Scientist: This site mixes greasy side chains with acidic and basic ones, so a binder has to cover hydrophobic surface without stranding a charge. The target is the molybdopterin synthase sulfur carrier subunit from a Verrucomicrobiota bacterium, and the binder is an antibody Fv.

Target: MTVRAEFYSRLKEIVGASTLEIALPDKATVSDLIQQLLSEYPKLRDFQNSMLFGIGVEFVEKKHTLRDGNVIAIMPPVQGG

Starting Fv: VH: EVQLQQSGPELVQPGASVKISCKTSGYPFIELAIHWVKQSHGKSLEWIGGIIIILDRISYKQSFKDKATLTVDKSSSTAYMELNSLTSEDSAVYYCATRPFRYWGQGTLVTVSA VL: DILLTQSPAILSVSPGERVSFSCRASQSVGLDLHWFQQRINGSPRLLIEYADELRSGIPSRFSGSGSGTDFTLTINSVESEDIADYYCQQTDQLPFTFGSGTKLEIK

Backbone model:
């Protein structure tokens, strides 16, 4: 399956693009996506425990199962209230 | 721990509009997605829609697309849902929820008089 | 929309008995199935996330299992405070949907 990752703020600079198309095994989770991204973009490790993930109008956790055609927003944490 | 405080009950006439508030505290508002849920008496829960605040993205269940309008006020950390053109079928308890459904408001009873 | 079918509509058990609630999805939702308790006059309370993850503060007598289309909530020794309606919810796809609920009664 293929998902589109959207990168925000400093994560966009690390990756060098605002979006990437990423191929994953069927039934892959957000955790699987992150591991694949870390292998290609090691500087993302500084954020691996603090990144926020959004699909549609919800935040999702690393256990969330991805589907073909999903668009996932990947964001660093935002400080303040 | 996120706290959600909803506005009080509403008794309204058919054809009117209501605007329900959901004030949040205990967590950065911009990092929330706020969802709204309808529960008619004796019936199950029905997702109305949600807004993911940092992305300014809103989605509605199709049946509520012309009924509900979701907005937020970042300065007051408050989410709103407006229901228009009320009928007796809109009489229900309405909830806000977040993270994404770990924390719920206390509910707002809307009663549309016949 | 994904239909969640809960069965039975009513469970009537004695205190201390084991009880199981069924939720069946009209198509696979992976592990994105969650369980809620709602007591009379209360807001829904999240019990189980992602099929089997017990929410912090929920008693260990609650557990969840399943994946794909068939899911189960279990209370291994029912207590009187467990009298409530129980709902499953999927968050795999928009619109998010809830099951019709199962009412737990204590004999």
């Amino acid at each position: 399956m293929t998902v589109r990752a959207e990168f925000y703020s400093r994560l966009k600079e690390i990756v060098g693009a605002s979006t990437l198309e990423i191929a994953l095994p069927d039934k892959a989770t957000v955790s699987d996506l992150i591991q694949q991204l870390l292998s290609e973009y090691p500087k993302l490790r500084d954020f691996q425990n603090s990144m926020l993930f959004g699909i549609g109008v919800e935040f999702v956790e690393k256990k969330h199962t991805l589907r073909d055609g999903n668009v996932i927003a990947i964001m660093p944490p935002v400080q303040g209230g | 721990e996120v706290q959600l405080q909803q506005s009080g009950p509403e008794l309204v006439q058919p054809g009117a509009s209501v605007k329900i508030s959901c004030k949040t505290s205990g967590y950065p508002f911009i990092e929330l997605a706020i969802h709204w849920v309808k529960q008619s008496h004796g019936k199950s829960l029905e997702w109305i829609g949600g807004i993911i605040i940092i992305l300014d993205r809103i989605s509605y269940k199709q049946s509520f697309k012309d009924k509900a309008t979701l907005t937020v006020d970042k300065s007051s950390s408050t989410a709103y849902m407006e229901l228009n053109s009320l009928t007796s079928e809109d009489s229900a308890v309405y909830y806000c929820a977040t993270r994404p459904f770990r924390y719920w408001g206390q509910g707002t009873l809307v009663t549309v008089s016949a | 929309d994904i239909l969640l079918t809960q069965s039975p509509a009513i469970l009537s058990v004695s205190p201390g008995e084991r009880v199981s609630f069924s939720c069946r999805a009209s198509q696979s939702v992976g592990l994105d199935l969650h369980w809620f308790q709602q007591r009379i006059n209360g807001s829904p309370r999240l019990l189980i996330e992602y099929a089997d993850e017990l929410r912090s503060g929920i008693p260990s007598r609650f557990s969840g299992s399943g994946s794909g289309t068939d899911f189960t909530l279990t209370i291994n020794s029912v207590e009187s405070e467990d009298i409530a309606d129980y709902y499953c919810q999927q968050t795999d796809q928009l619109p998010f949907t809830f099951g019709s609920g199962t009412k737990l009664e204590i004999k």

Colleague: Every structure and binding outcome here comes from a prediction model, not from an assay. Numbering is sequential along each chain. Initially, heavy CDR-H2 covers target Val57, Phe59 and Met75, while heavy Arg57 pairs with target Glu6. The light chain meets target Lys63, His64 and Arg67. Each trial is compared with the template, the best design so far.

Scientist: What happens with heavy Gly50 to Tyr, heavy Ser59 to Arg and light Val29 to Ile?

Colleague: Binding is predicted to be much worse, and no reliable pose emerges. In the template, heavy Gly50 and Ser59 in CDR-H2 lie beside target Val57, and light Val29 grazes target Arg67. Larger side chains may crowd Val57, though the substitutions cannot be separated.

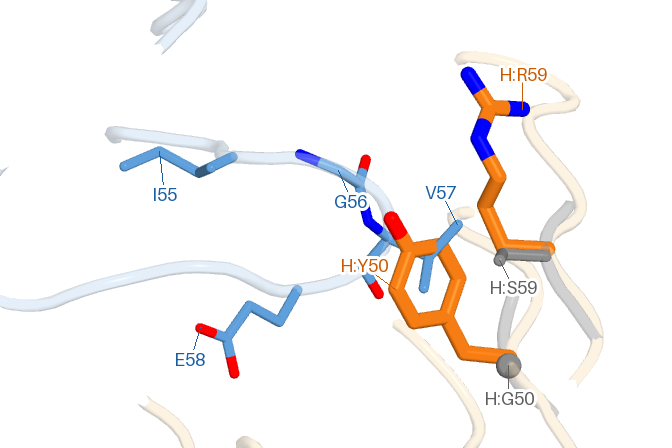
Heavy Gly50 to Tyr and Ser59 to Arg, overlaid on the template's pose near target Val57, with old side chains gray, new ones orange and target residues blue. The close-ups each come from a single predicted structure, whose polar contacts are dashed; the text goes by what most predictions agree on, which may be fewer bonds.

Scientist: And heavy Ile52 to Met, Arg99 to Gln and Pro100 to Gln?

Colleague: The modelled interaction gets much stronger, and this becomes the template. Heavy Met52 keeps isoleucine's contacts with target Val57, Glu58 and Phe59. In CDR-H3, Gln99 rests on target Phe59, where arginine had no steady partner. Gln100 hydrogen-bonds through its backbone to target Glu58, bonds to the backbone of Phe59 and touches Glu61. Proline lacks a backbone NH, so replacing it plausibly helps, but the credit belongs to the set.

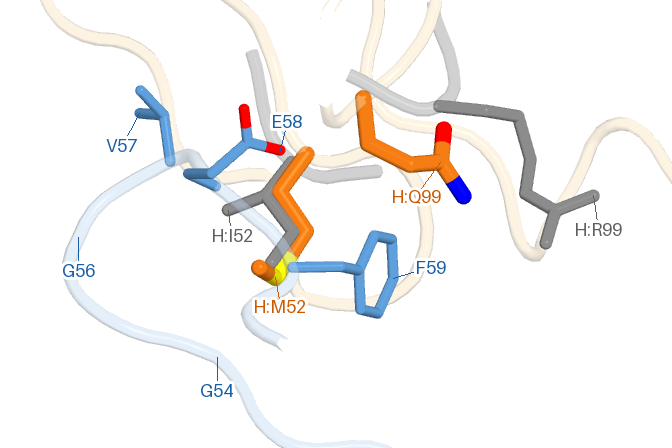
Heavy Ile52 to Met and Arg99 to Gln beside target Val57, Glu58 and Phe59.

Scientist: How about heavy Met52 to Phe, heavy Arg57 to Leu and light Asp32 to Ile?

Colleague: That is computed to be strongly unfavorable. Heavy Phe52 adds contacts with target Gly54 and Met75, but heavy Leu57 gives up the salt bridge to target Glu6 and the hydrogen bond to Tyr8. Light Ile32, in CDR-L1, loses a bond to the backbone of target Thr65. The extra packing apparently cannot replace those polar partners.

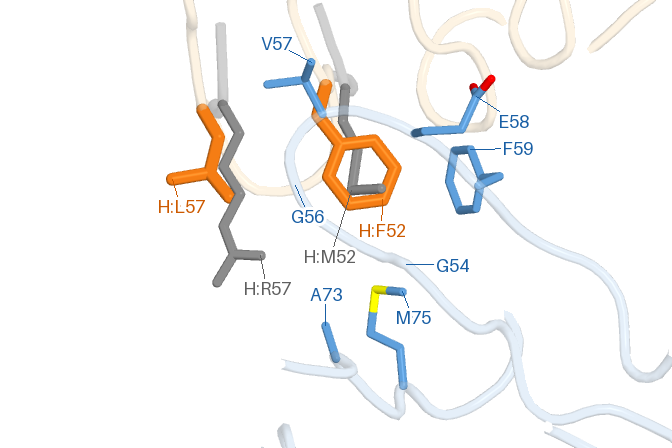
Heavy Met52 to Phe and Arg57 to Leu near target Gly54, Val57, Phe59 and Met75.

Scientist: What about heavy Gly50 to Phe, light Gly30 to Ser and light Gln93 to Phe?

Colleague: Predicted binding is far worse, with no dependable pose. The original light residues only brush target Thr65 and Arg67. This trial shares with the first a ring at heavy position 50, suggesting too little room beside target Val57.

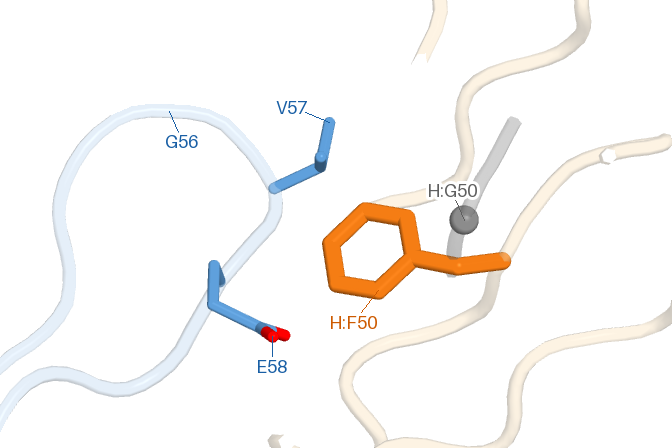
Heavy Gly50 to Phe near target Gly56, Val57 and Glu58.

Scientist: Then heavy Ile30 to Trp, heavy Gln100 to Ser and light Tyr50 to His?

Colleague: The modelled interaction is about the same, so the template stays. Heavy Trp30 sits more loosely against target Val78, and light His50 loses tyrosine's contact with target Lys63. Heavy Ser100 retains only the backbone bond to target Glu58, hinting that glutamine's side chain is dispensable.

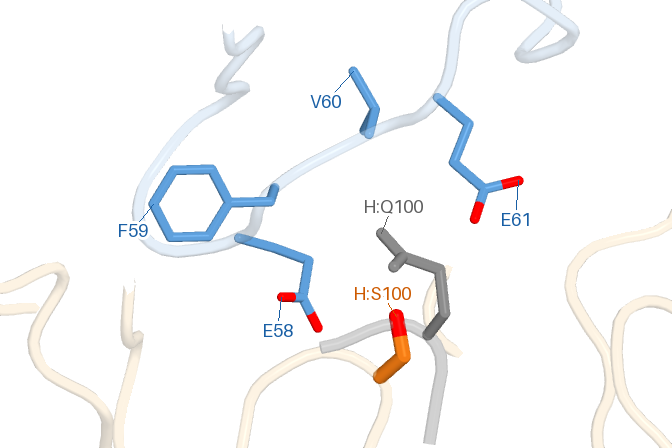
Heavy Gln100 to Ser beside target Glu58, Phe59 and Glu61.

Scientist: What comes of heavy Leu32 to Tyr, light Gln27 to Asp and light Asp32 to His?

Colleague: Predicted binding hardly moves, and none is kept. The first two positions scarcely reach the target. Light His32 preserves the contact with target His64 and the bond to the Thr65 backbone, so a negative charge seems unnecessary there.

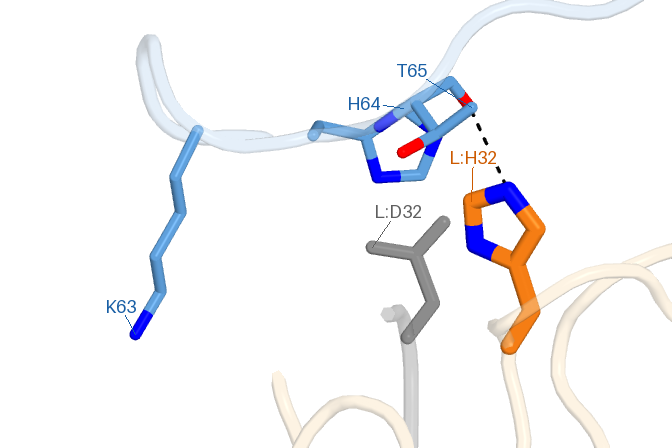
Light Asp32 to His beside target Lys63, His64 and Thr65.

Scientist: And heavy Leu55 to His with light Glu53 to Asn?

Colleague: The modelled interaction gets much weaker. Heavy His55 still touches target Tyr8 and Met75, but brings a polar ring to a greasy patch. Nearby, heavy Ile54 leaves target Phe59 and heavy Arg57 loses its bond to Tyr8. Light Asn53, in CDR-L2, trades a salt bridge with target Lys63 for a hydrogen bond. Either substitution could be responsible.

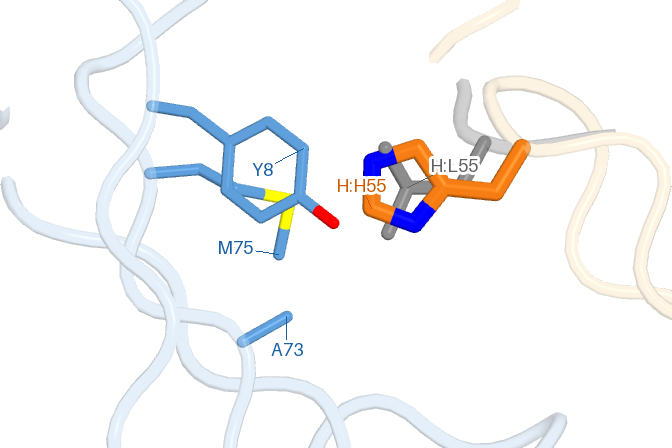
Heavy Leu55 to His against target Tyr8, Ala73 and Met75.

Scientist: How do light Leu31 to Tyr, Asp32 to Glu and Phe96 to Ile fare?

Colleague: They are computed to be roughly neutral, and the template stands. Light Glu32 hydrogen-bonds to target His64 in place of Thr65. Light Tyr31 loses a marginal touch on target Thr65, and Ile96 no longer reaches target Glu58, so those contacts probably contribute little.

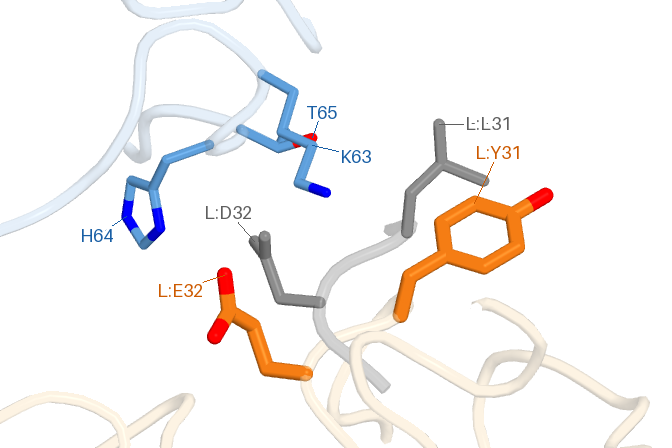
Light Asp32 to Glu and Leu31 to Tyr near target Lys63, His64 and Thr65.

Scientist: What about heavy Leu32 to Ser, heavy Leu55 to Met and light Asp32 to Tyr?

Colleague: This variant is predicted to bind far worse. Heavy Ser32 still just grazes target Phe59, heavy Met55 adds target Ala73 to leucine's contacts, and light Tyr32 adds a bond to target His64. Heavy Gln99 does lose target Phe59, but the contacts do not explain so large a drop.

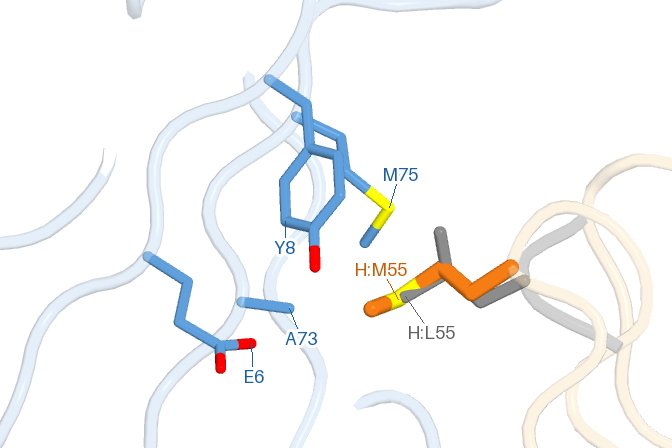
Heavy Leu55 to Met near target Glu6, Tyr8, Ala73 and Met75.

Scientist: And heavy Met52 to Trp, Leu55 to Pro and Gln100 to Pro?

Colleague: The combination is computed to be highly unfavorable, and the model finds no trustworthy pose. Tryptophan may be too bulky against target Val57 and Phe59. Proline could distort CDR-H2 beside target Tyr8, and at heavy position 100 it removes the backbone NH available to target Glu58.

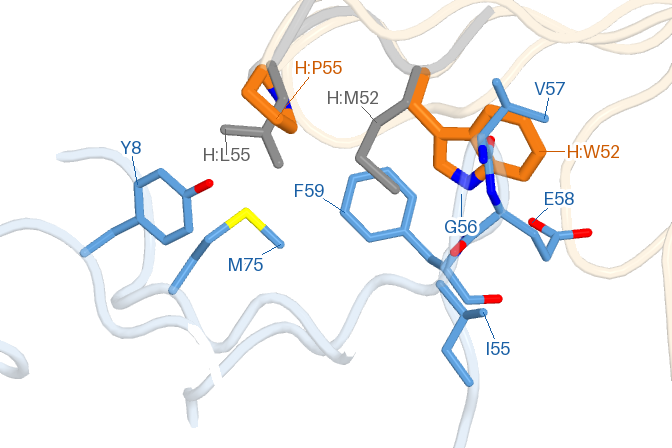
Heavy Met52 to Trp and Leu55 to Pro, overlaid on the template's pose near target Tyr8, Val57, Phe59 and Met75.

Scientist: What happens with heavy Met52 to Leu and light Asp92 to Asn?

Colleague: The pair is predicted to bind better and joins the template. Heavy Leu52 keeps target Val57 and Phe59 while releasing Glu58, and heavy His35, heavy Trp47 and light Leu94 close around Val57. In CDR-L3, light Asn92 exchanges a salt bridge with target Arg67 for hydrogen bonds to Arg67 and the Thr65 backbone. Both snugger packing and an amide that can donate and accept bonds may contribute.

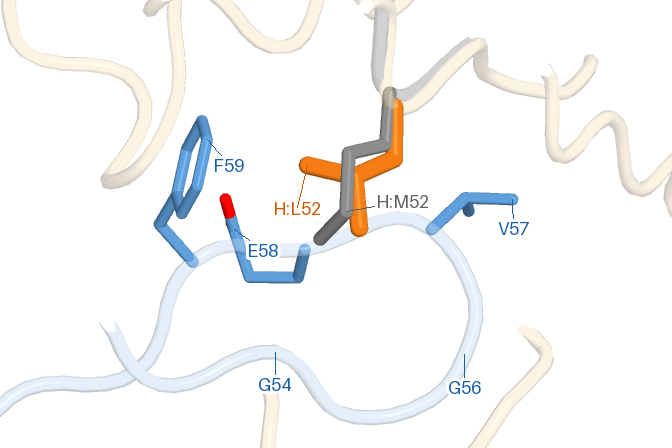
Heavy Met52 to Leu beside target Val57, Glu58 and Phe59.

Scientist: How about heavy Gln99 to Lys and light Gln93 to Val?

Colleague: Predicted binding is essentially unchanged, so neither is adopted. Light Val93 lies against target Arg67 as glutamine does. Heavy Lys99 leaves target Phe59, and heavy Gln100 swaps its backbone bond to target Glu58 for packing. Neither lost contact appears essential here.

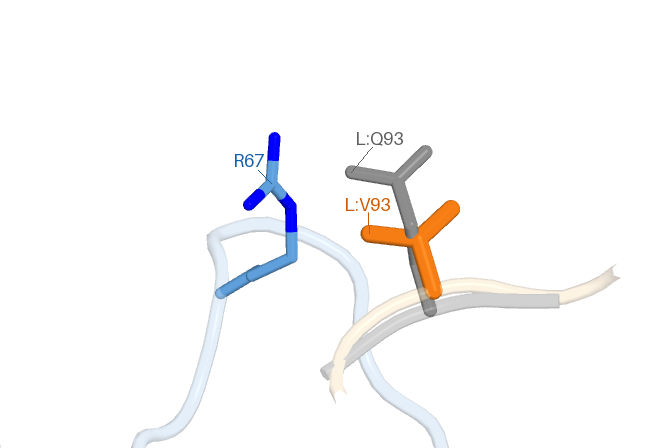
Light Gln93 to Val beside target Arg67.

Scientist: Then heavy Glu31 to Asp and Arg57 to Phe?

Colleague: The modelled interaction weakens sharply. Heavy Asp31, in CDR-H1, still touches target Val78. Heavy Phe57 settles on target Gly56, abandoning Glu6 and Tyr8, and heavy Ile54 loses target Met75. As with leucine here, losing arginine's charge and hydrogen bonding is the likely cost.

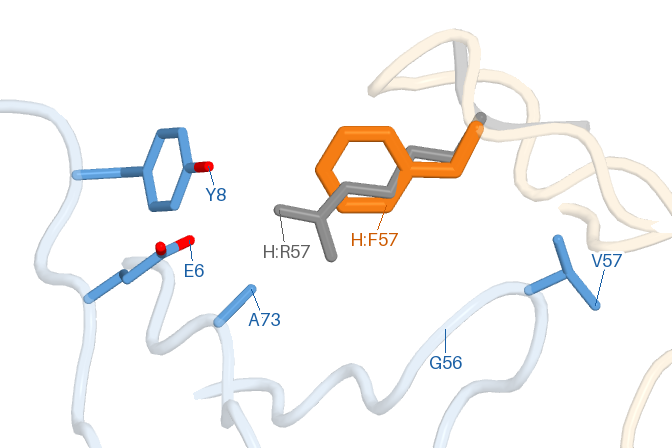
Heavy Arg57 to Phe near target Glu6, Tyr8 and Gly56.

Scientist: What about heavy His35 to Lys, light Asp32 to Glu and light Gln93 to Tyr?

Colleague: These are computed to be unfavorable. Heavy Lys35 turns a hydrogen bond with target Glu58 into a salt bridge, but it and heavy Trp47 lose target Val57, and CDR-H3 loosens. Light Glu32 again bonds to target His64 instead of Thr65, and light Tyr93 stays on target Arg67. The new ion pair seemingly fails to repay the lost packing.

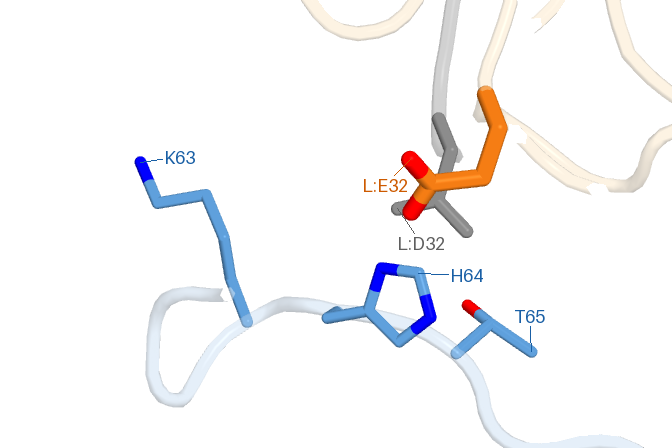
Light Asp32 to Glu near target Lys63, His64 and Thr65.

Scientist: And heavy His35 to Asn, heavy Ser59 to Leu and light Asn92 to Lys?

Colleague: Binding is predicted to be much worse. Heavy Asn35 keeps the bond to target Glu58, but it and heavy Trp47 lose Val57, while heavy Leu59 spreads onto target Gly56. Light Lys92 retains only a backbone bond to target Arg67 and brings a like charge near it. Light Asp32 also loses target His64 and Thr65, so the damage may involve both chains.

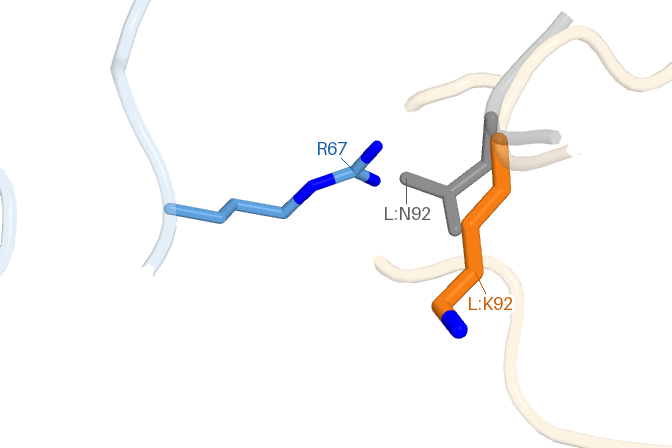
Light Asn92 to Lys beside target Arg67, with the old binder overlaid on the new pose.

Scientist: What comes of heavy Glu31 to Arg and Ile58 to Leu?

Colleague: The modelled interaction holds about level, and the template stays. Heavy Arg31 bonds to the backbone of target Val78, where glutamate simply packs, and heavy Leu58 grazes target Val57 as isoleucine does. This edge seems to tolerate either charge.

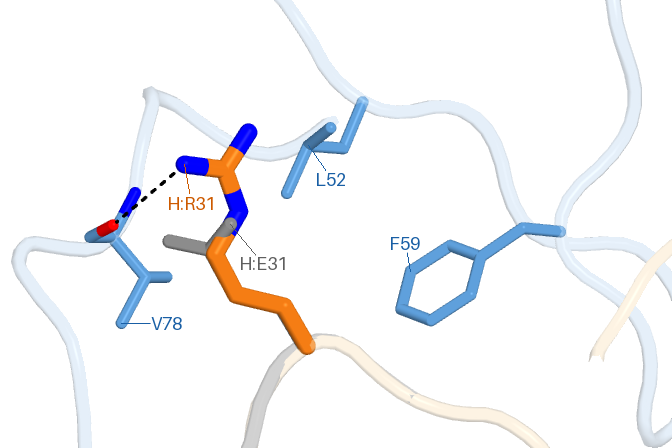
Heavy Glu31 to Arg near target Leu52, Phe59 and Val78.

Scientist: Which design is best overall?

Colleague: The one with heavy Leu52, Gln99 and Gln100 and light Asn92. It has a confidently modelled interface and is predicted to bind far better than the starting Fv.

Final Fv: VH: EVQLQQSGPELVQPGASVKISCKTSGYPFIELAIHWVKQSHGKSLEWIGGILIILDRISYKQSFKDKATLTVDKSSSTAYMELNSLTSEDSAVYYCATQQFRYWGQGTLVTVSA VL: DILLTQSPAILSVSPGERVSFSCRASQSVGLDLHWFQQRINGSPRLLIEYADELRSGIPSRFSGSGSGTDFTLTINSVESEDIADYYCQQTNQLPFTFGSGTKLEIK

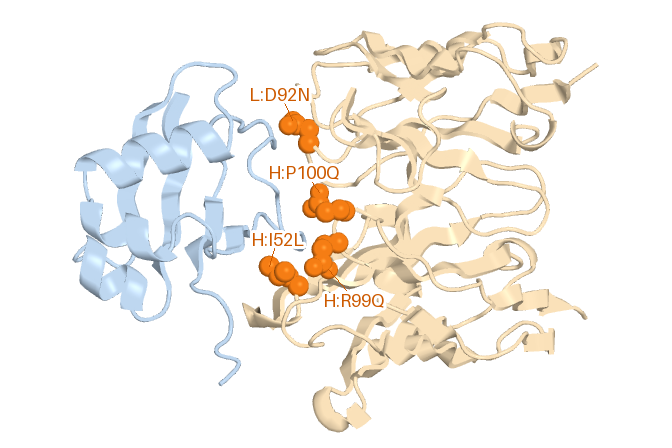
The final complex, with the target pale blue, the binder pale orange and side chains that differ from the start as orange spheres.

Scientist: So what does this target want from a binder?

Colleague: The predictions favor close hydrophobic packing, flanked by matched polar groups. Target Val57 and Phe59 suit a medium aliphatic side chain such as heavy Leu52, with heavy His35 touching Val57 and bonding to Glu58. Target Tyr8 and Met75 suit heavy Leu55, and target Glu6 calls for heavy Arg57. A residue other than proline, such as glutamine or serine, is favored at heavy position 100. On the light chain, the favored design offers Glu53 to target Lys63, a polar residue at position 32 to His64, and Asn92 to Thr65 and Arg67.

Since substitutions come in groups, individual preferences remain inferences. Still, the predictions argue against rings at heavy positions 50 and 52, larger residues at heavy 59, replacing heavy His35 or Leu55, hydrophobic residues at heavy 57, and a positive charge at light 92.